Target, a LysR substrate-binding domain-containing protein from Chromobacterium violaceum: MAIRVGPLADSTLNARLLCESPLRIVAAPDYLRRHGLPRTAADLQAHRQLGFTSPASLNLWPLGANGLKVNPSPAASSGATLRALALHGCGIACLADFLVGPDIAAGRLEAVRLPEQRDWKQPIWAVFYKQGRPLPRIACLVDYLADALAE

Starting design, a 64-residue minibinder: MEFKSAEEALDYFFPFLSHEKLIELIKSEFDFRIVEDEDGWIEIYFYPKDEDDDEFSVRLIFPQ

Co-folded model of the target and the binder:
């Protein structure tokens, strides 16, 4: 799991944890129909693995005790592009649930469940300066998001 | 990744949320900017519209 260092390392900033989002291994139903459903992490070798050009830590999938490093083909620079590629049936991707959850709920993507999969979660932060209180309206926004994401 | 408003960005990243109060607050008070940082995290910065400095009021940080 990649941990963001910035908010906690910068002495002028505070961070508030809003929630944690799991990682999802996903592919389009049409892709899985054409190429088969992988049953184990090893089966992924026979599939196109959609991943990031950088950083390498984003290409460590939550499979096995230490993760599985994929060598992506193709690679893209953003999760939004990888989502679009997965939606178009170009391969299997591993992306945060808040990014692809609506696609899974709508049936546009399927979550691929593998026995080696681990429940890695990525934090969602609200960050603000220590040297002052947020405007009341910003505090309301942060509270609203925290409540909504906790449900 | 380019959005015309914070509303579009919030709808994209948090489609399960009701945004009525957020829309009013954002439109009246803040500008926004979206950045992907060096570790691949997505950040939405909120800046007060009437301020002339570079400081944000809050930023939201989430993974991809």
């Amino acid at each position: 799991m990649a941990i963001r260092v910035g908010p906690l390392a910068d002495s002028t900033l505070n961070a508030r944890l809003l929630c944690e989002s799991p990682l999802r291994i996903v592919a389009a139903p049409d892709y899985l129909r054409r190429h088969g459903l992988p049953r184990t992490a090893a089966d992924l070798q026979a599939h196109r693995q959609l991943g990031f050009t950088s950083p390498a830590s984003l290409n460590l999938w939550p499979l096995g005790a230490n993760g599985l490093k994929v060598n992506p083909s193709p690679a893209a620079s953003s999760g939004a592009t990888l989502r679009a590629l997965a939606l178009h049936g170009c391969g299997i991707a591993c992306l945060a649930d808040f990014l692809v959850g609506p696609d899974i709920a709508a049936g546009r993507l399927e979550a691929v469940r593998l026995p080696e999969q681990r429940d890695w979660k990525q934090p969602i932060w609200a960050v603000f300066y220590k040297q002052g209180r947020p405007l009341p309206r910003i505090a309301c926004l942060v509270d609203y998001l925290a409540d909504a994401l906790a449900e | 990744m380019e959005f015309k408003s914070a509303e579009e960005a919030l709808d994209y990243f948090f489609p399960f949320l009701s945004h009525e109060k957020l829309i009013e607050l954002i439109k009246s008070e803040f500008d926004f900017r979206i950045v992907e940082d060096e570790d691949g995290w997505i950040e939405i910065y909120f800046y007060p519209k009437d301020e002339d400095d570079d400081e944000f009021s809050v930023r939201l940080i989430f993974p991809q």

The binder's third strand paired with a target strand through backbone hydrogen bonds to target W125 and V127. Its second helix lay against the target helix carrying R137, L141, Y144 and L145, while its first helix and the following loop reached target L99 and P102. All structures and binding outcomes here were computed, and none was measured.

## Step 1: F13Y, F56N, L60I

Binder F13 grazed target F98 and L99, binder F56 had no stable partner, and L60, on the pairing strand, touched target A126 and L145. With all three changes applied, predicted binding was greatly enhanced, and this became the baseline, the design on which further changes were made.

I60 added target L18, N56 hydrogen-bonded to target K130 and touched target L135, and Y13 stayed peripheral. Either set of new contacts could have helped.

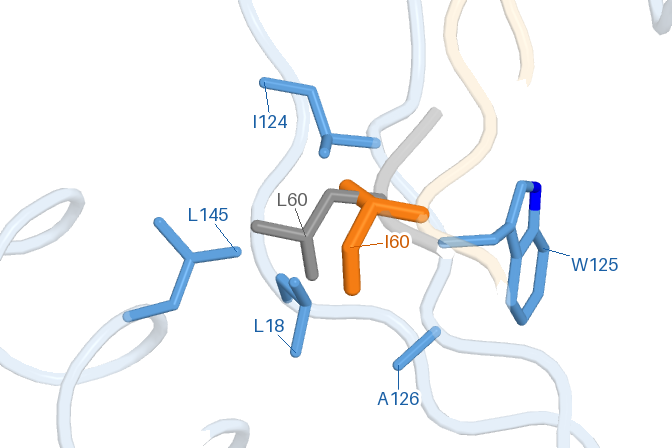
L60I, with the old side chain in gray, the new one in orange, and target residues including L18, A126 and L145 in blue. Here and below, any dashes link polar atoms that lie close in one sampled model; the text goes by what most predictions agree on, which may be fewer bonds.

## Step 2: F62V

Binder F62, on the same strand, rested against target I124. F62V appeared to impair modelled binding and was dropped.

Valine touched target F98 instead, and binder Y12 lost its hydrogen bond to target S78. The smaller side chain probably let the interface settle differently.

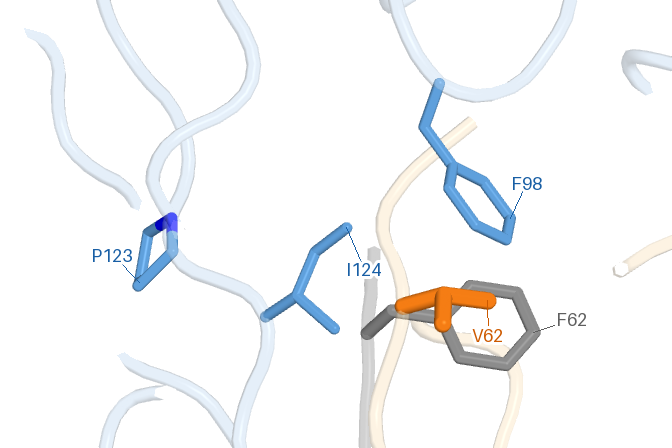
F62V beside target F98, P123 and I124.

## Step 3: L17H, I60N

Binder loop residue L17 touched target L145 and A148, while binder I60 met target L18, A126 and L145. In predicted binding, the pair made the binder far inferior to the baseline.

No reliable pose emerged. Both changes put polar groups against a hydrophobic patch, where shedding water was probably costly.

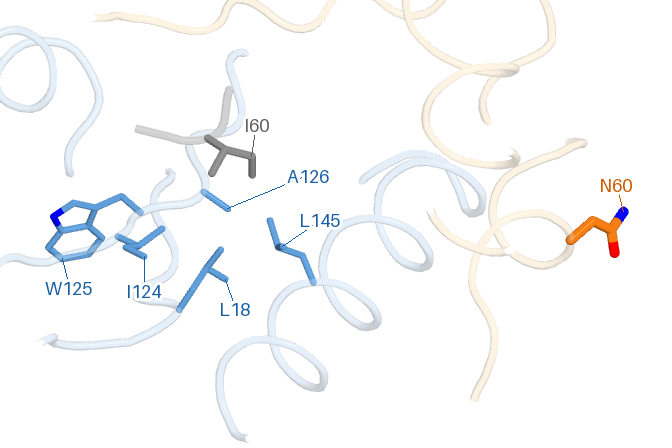
I60N laid onto the earlier pose, with target L18, A126 and L145.

## Step 4: F16Y, I61V

Binder loop residue F16 lay against target R83, P102 and D103. Binder I61 touched target V127 and paired with the backbone of target W125. With these changes, computed binding was enhanced, giving a new baseline.

Y16 kept its packing and added hydrogen bonds to target R83, D103 and R108, while V61 retained the pairing and added target P7. A hydroxyl among charged neighbours was the likelier benefit, though it was not tested alone.

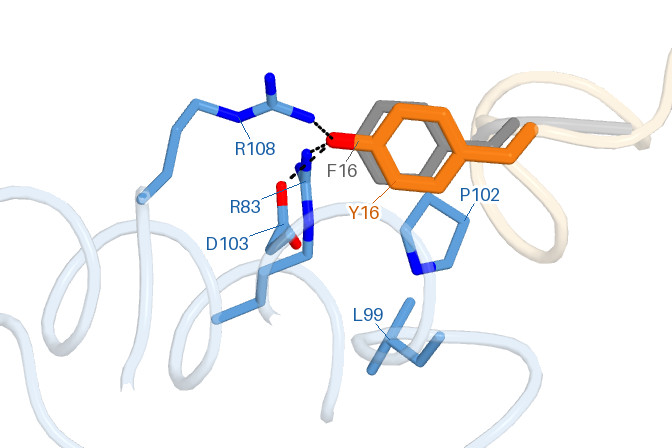
F16Y among target R83, P102, D103 and R108.

## Step 5: Y13S

Y13, in the binder's first helix, only brushed target F98 and L99. Y13S appeared to impair predicted binding severely and was discarded.

The binder could not be placed with confidence. Such faint contacts did not explain this, but the ring may have supported the binder's own fold.

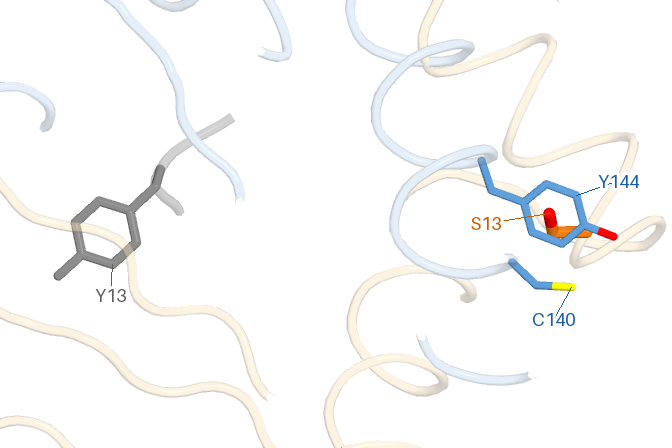
Y13S laid onto the earlier pose, with target C140 and Y144.

## Step 6: E2L, A9Q, P63R

Binder E2 and A9 had no lasting target contacts, and P63, late in the pairing strand, touched target Q122 and P123. In modelled binding, the trio left the binder inferior to the baseline.

R63 hydrogen-bonded to target S57 and touched target L58, while L2 and Q9 stayed off the interface. Binder Y16 lost its hold on target R83, a possible cost that could not be assigned to one change.

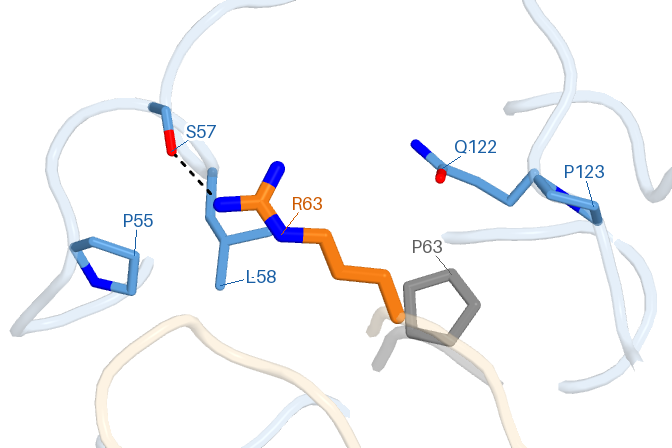
P63R with target S57, L58, Q122 and P123.

## Step 7: E29I, F30M, R59S

Binder E29 formed a salt bridge with target R137, binder F30 touched target R137, I138 and L141, and binder R59 paired with target V127. With all three replaced, predicted binding was sharply reduced, so the baseline stood.

The pose was uncertain. Losing a charge pair, an aromatic ring and a long strand side chain together plausibly removed too much support.

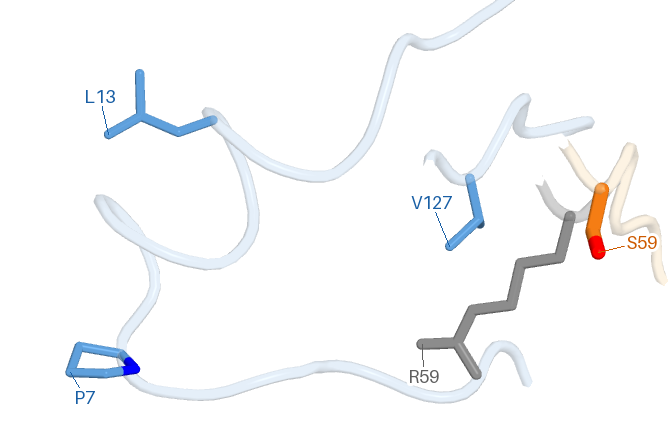
R59S with target P7, L13 and V127.

## Step 8: L25F, D54E

L25, in the binder's second helix, contacted target C140, L141 and Y144, while binder loop residue D54 had no regular partner. The pair appeared to weaken computed binding and was not kept.

F25 reached target R137 but gave up target Y144, and E54 remained free. The ring may have fitted between the helices less well than leucine.

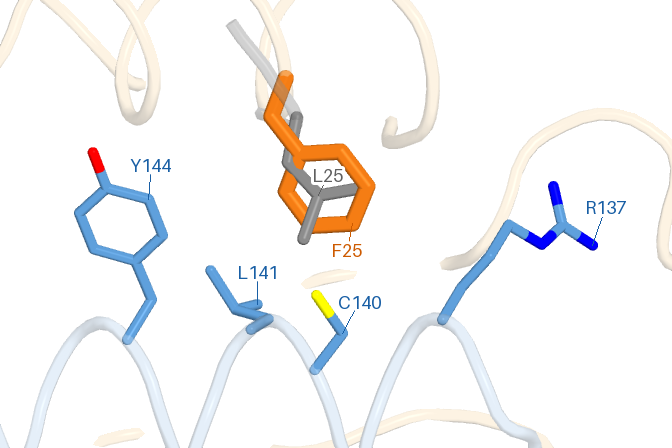
L25F against target R137, C140, L141 and Y144.

## Step 9: S57G, V61L, F62V

Binder S57 skimmed the target strand near F128, binder V61 touched target P7 and V127, and binder F62 met target I124. For predicted binding, this set ranked far below the baseline.

L61 added packing against target W125, G57 stayed marginal, and V62 again switched to target F98. F62V had already hurt alone, and glycine may also have loosened the approach to the strand.

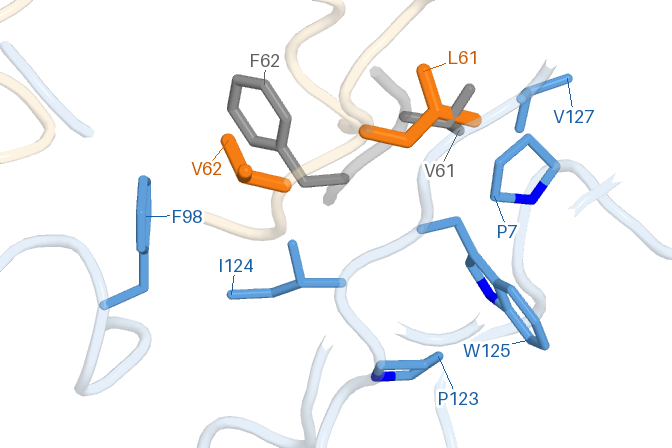
V61L and F62V with target P7, F98, I124, W125 and V127.

## Step 10: D54E, V58A, P63R

V58, on the pairing strand, touched target A126, F128 and I138. Binder P63 met target Q122 and P123, and binder D54 was unengaged. With these changes, modelled binding was enhanced, and all three entered the baseline.

A58 kept only target I138, E54 grazed target Y129, and R63 again engaged target S57 and L58. Binder Q64 gained a backbone hydrogen bond to target Q122. The strand may have reseated favorably, although step 6 showed that P63R did not guarantee a gain.

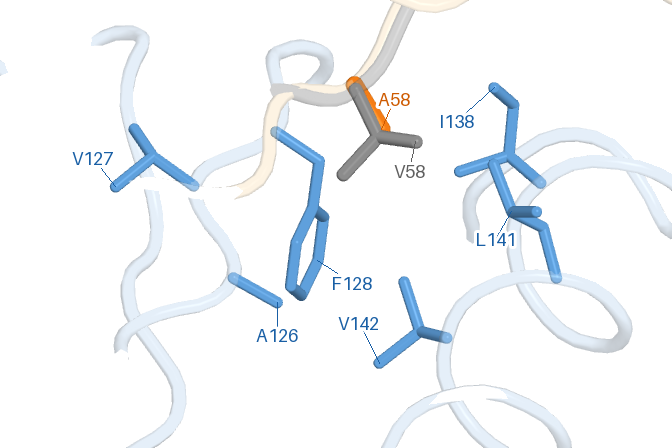
V58A near target A126, F128 and I138.

## Step 11: H19L, D39I, Q64Y

All three sat in binder loops. H19 touched target Y144, D147 and A148, D39 formed a salt bridge with target R4, and Q64 contacted target F52, S78, G79 and Q122. The changes appeared to impair predicted binding and were dropped.

Y64 gained contacts but lost the hydrogen bond to target G79, L19 merely brushed target Y144, and I39 met target R4 without a countercharge. Those losses probably outweighed the gains.

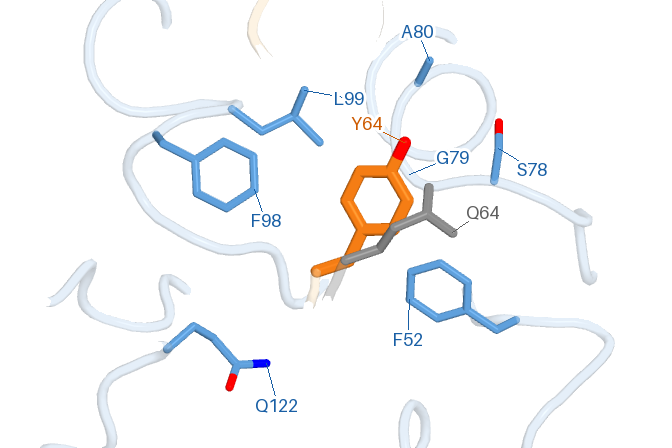
Q64Y with target F52, S78, G79, L99 and Q122.

## Step 12: F62Y

Binder F62 still leaned on target I124. In computed binding, F62Y made the binder far inferior to the baseline.

Tyrosine touched both target F98 and I124, but binder Y16 and H19 lost contacts elsewhere. The hydroxyl was probably poorly accommodated in these hydrophobic surroundings, unlike the same addition at binder position 16.

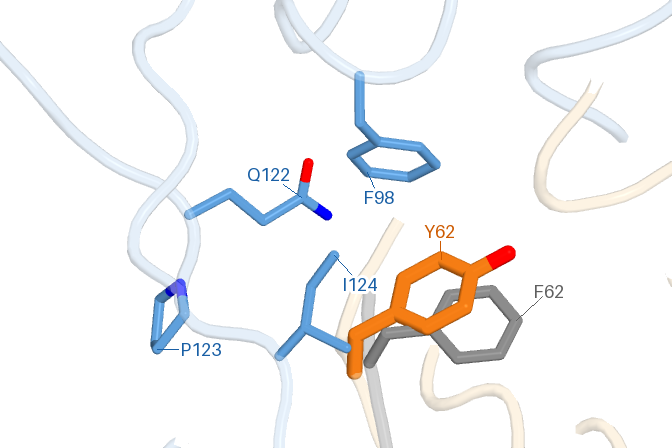
F62Y beside target F98 and I124.

## Step 13: L22V, E29Y

On the binder's second helix, L22 touched target Y144 and L145, and E29 paired with target R137. With both changed, expected binding was greatly reduced, and neither was kept.

V22 retained its partners, while Y29 touched target R137 without the salt bridge, and binder H19 lost its packing. The missing charge, the shorter side chain or both may have unsettled the helix.

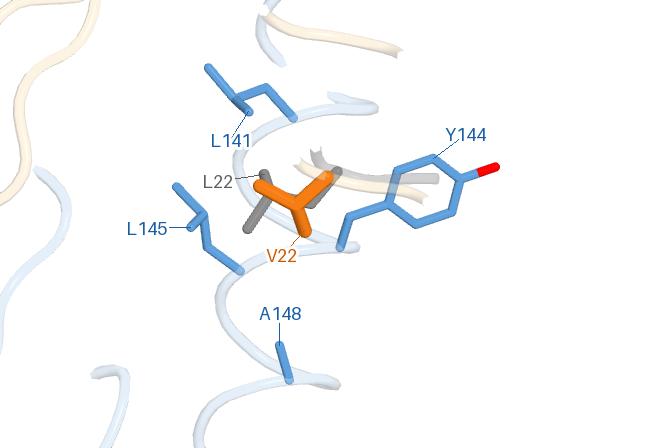
L22V near target L141, Y144, L145 and A148.

## Step 14: L25F

Binder L25, against target C140, L141 and Y144, was now changed alone. L25F appeared to impair modelled binding, so leucine stayed.

The ring kept those partners and added target R137, but binder H19, K21 and F30 lost contacts. Its bulk presumably disturbed the neighbouring packing.

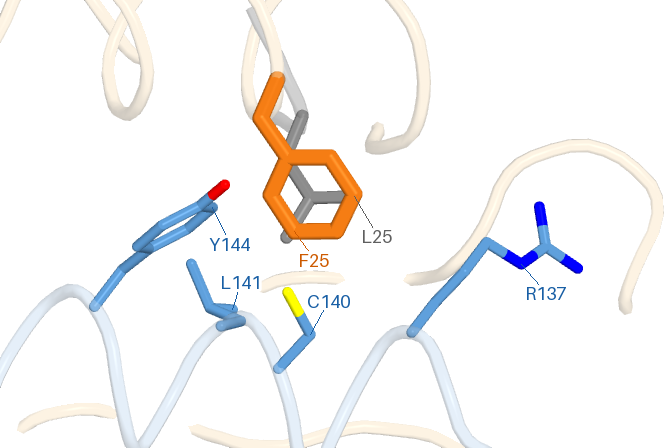
L25F with target R137, C140, L141 and Y144.

## Step 15: R59D

Binder R59 both lay against target V127 and hydrogen-bonded to its backbone. In predicted binding, R59D left the design far behind the baseline.

There was no dependable pose to inspect. Aspartate is short and a poor strand former, so it may have undermined the pairing, and the charge reversal could also have mattered.

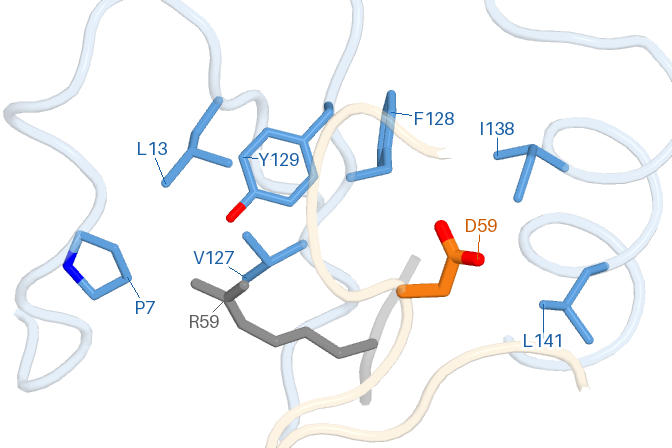
R59D laid onto the earlier pose, with target L13, V127 and Y129.

## Step 16: F62R

This change replaced the binder ring facing target I124. With F62R applied, computed binding fell steeply, and phenylalanine was retained.

The binder's placement became uncertain. A charged group was probably hard to bury on this nonpolar surface.

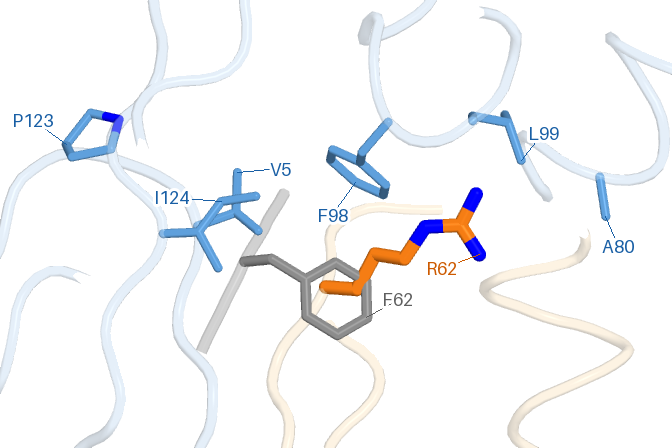
F62R near target F98, L99 and I124.

## Step 17: F14T, G40F, F62V

Binder loop residue F14 touched target F98, I124 and L149. G40, on the binder's second strand, grazed target P55 and L58, and binder F62 met target I124. The set appeared to damage predicted binding badly and was discarded.

No trustworthy pose resulted. Removing both rings from around target I124 was a plausible cause, as was crowding where glycine had been.

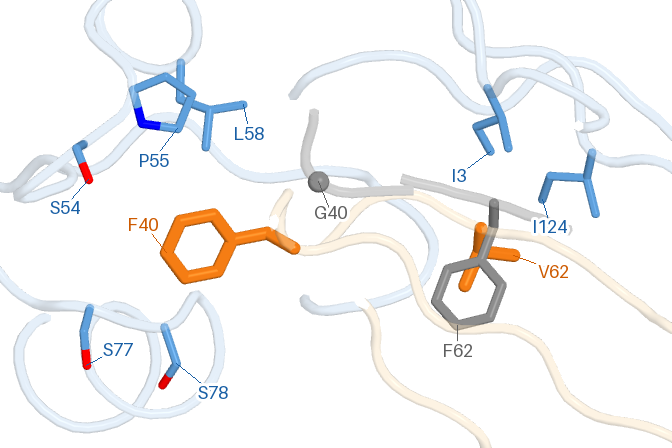
G40F and F62V with target P55, L58, S78 and I124.

## Step 18: E2L

E2, near the binder's N terminus, had no persistent target contact. In modelled binding, E2L made the binder superior to the baseline, and it was kept.

L2 had no such contact either, so the interface did not explain the gain. In hindsight, A9Q became the main suspect in step 6, although the background differed.

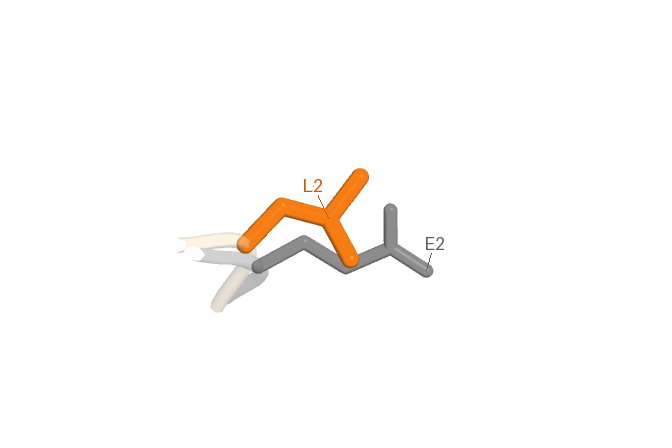
E2L, with no target residue close enough to draw.

## Step 19: F30Q, Q64L

F30, on the binder's first strand, touched target R137, I138 and L141, while the binder's terminal Q64 hydrogen-bonded to target G79 and Q122. With both changes applied, predicted binding was greatly reduced, and the baseline stood.

The binder adopted a different pose, with Q30 at target S78 and L64 disengaged. Swapping polar and nonpolar character at both sites likely removed anchors for the earlier arrangement.

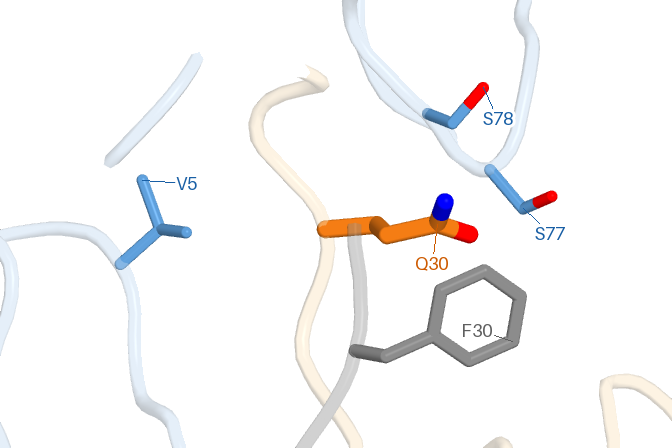
F30Q with the old binder laid onto the new pose, near target V5, S77 and S78.

## The resulting design

The best design came from step 18: MLFKSAEEALDYYFPYLSHEKLIELIKSEFDFRIVEDEDGWIEIYFYPKDEDDEENSARIVFRQ

It carried E2L, F13Y, F16Y, D54E, F56N, V58A, L60I, I61V and P63R, and its predicted binding was far better than at the start, with a confidently modelled interface.

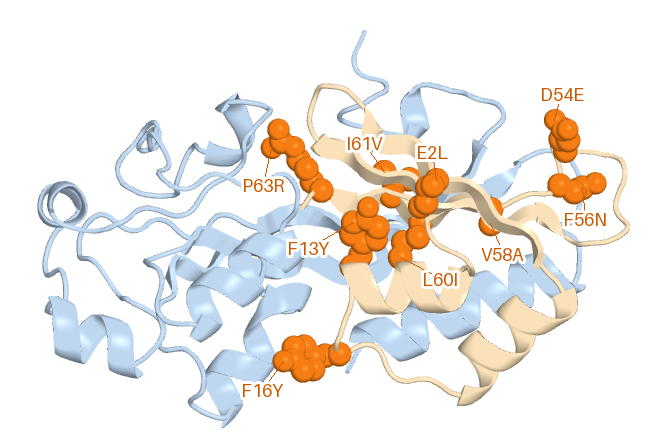
The final complex, with the target pale blue, the binder pale orange, and side chains that differ from the start as orange spheres.

The predictions favored a binder strand paired through R59 and V61 with target V127 and W125, supported by hydrophobic I60 and F62. Phenylalanine beat valine, tyrosine and arginine at binder position 62. Along the target helix, the preferred designs kept aliphatic side chains at binder positions 17, 22 and 25, a ring at 30, and an acid at 29 facing target R137. Hydrogen-bonding side chains suited binder position 16, among target R83, D103 and R108, and binder positions 63 and 64, near target S57 and G79. Many of these preferences rested on grouped changes.

The clearest things to avoid in the binder, each predicted from a single change, were a smaller or more polar residue at 62, aspartate at 59, a bulky ring at 25, and serine in place of the aromatic at 13, even though that ring hardly reached the target.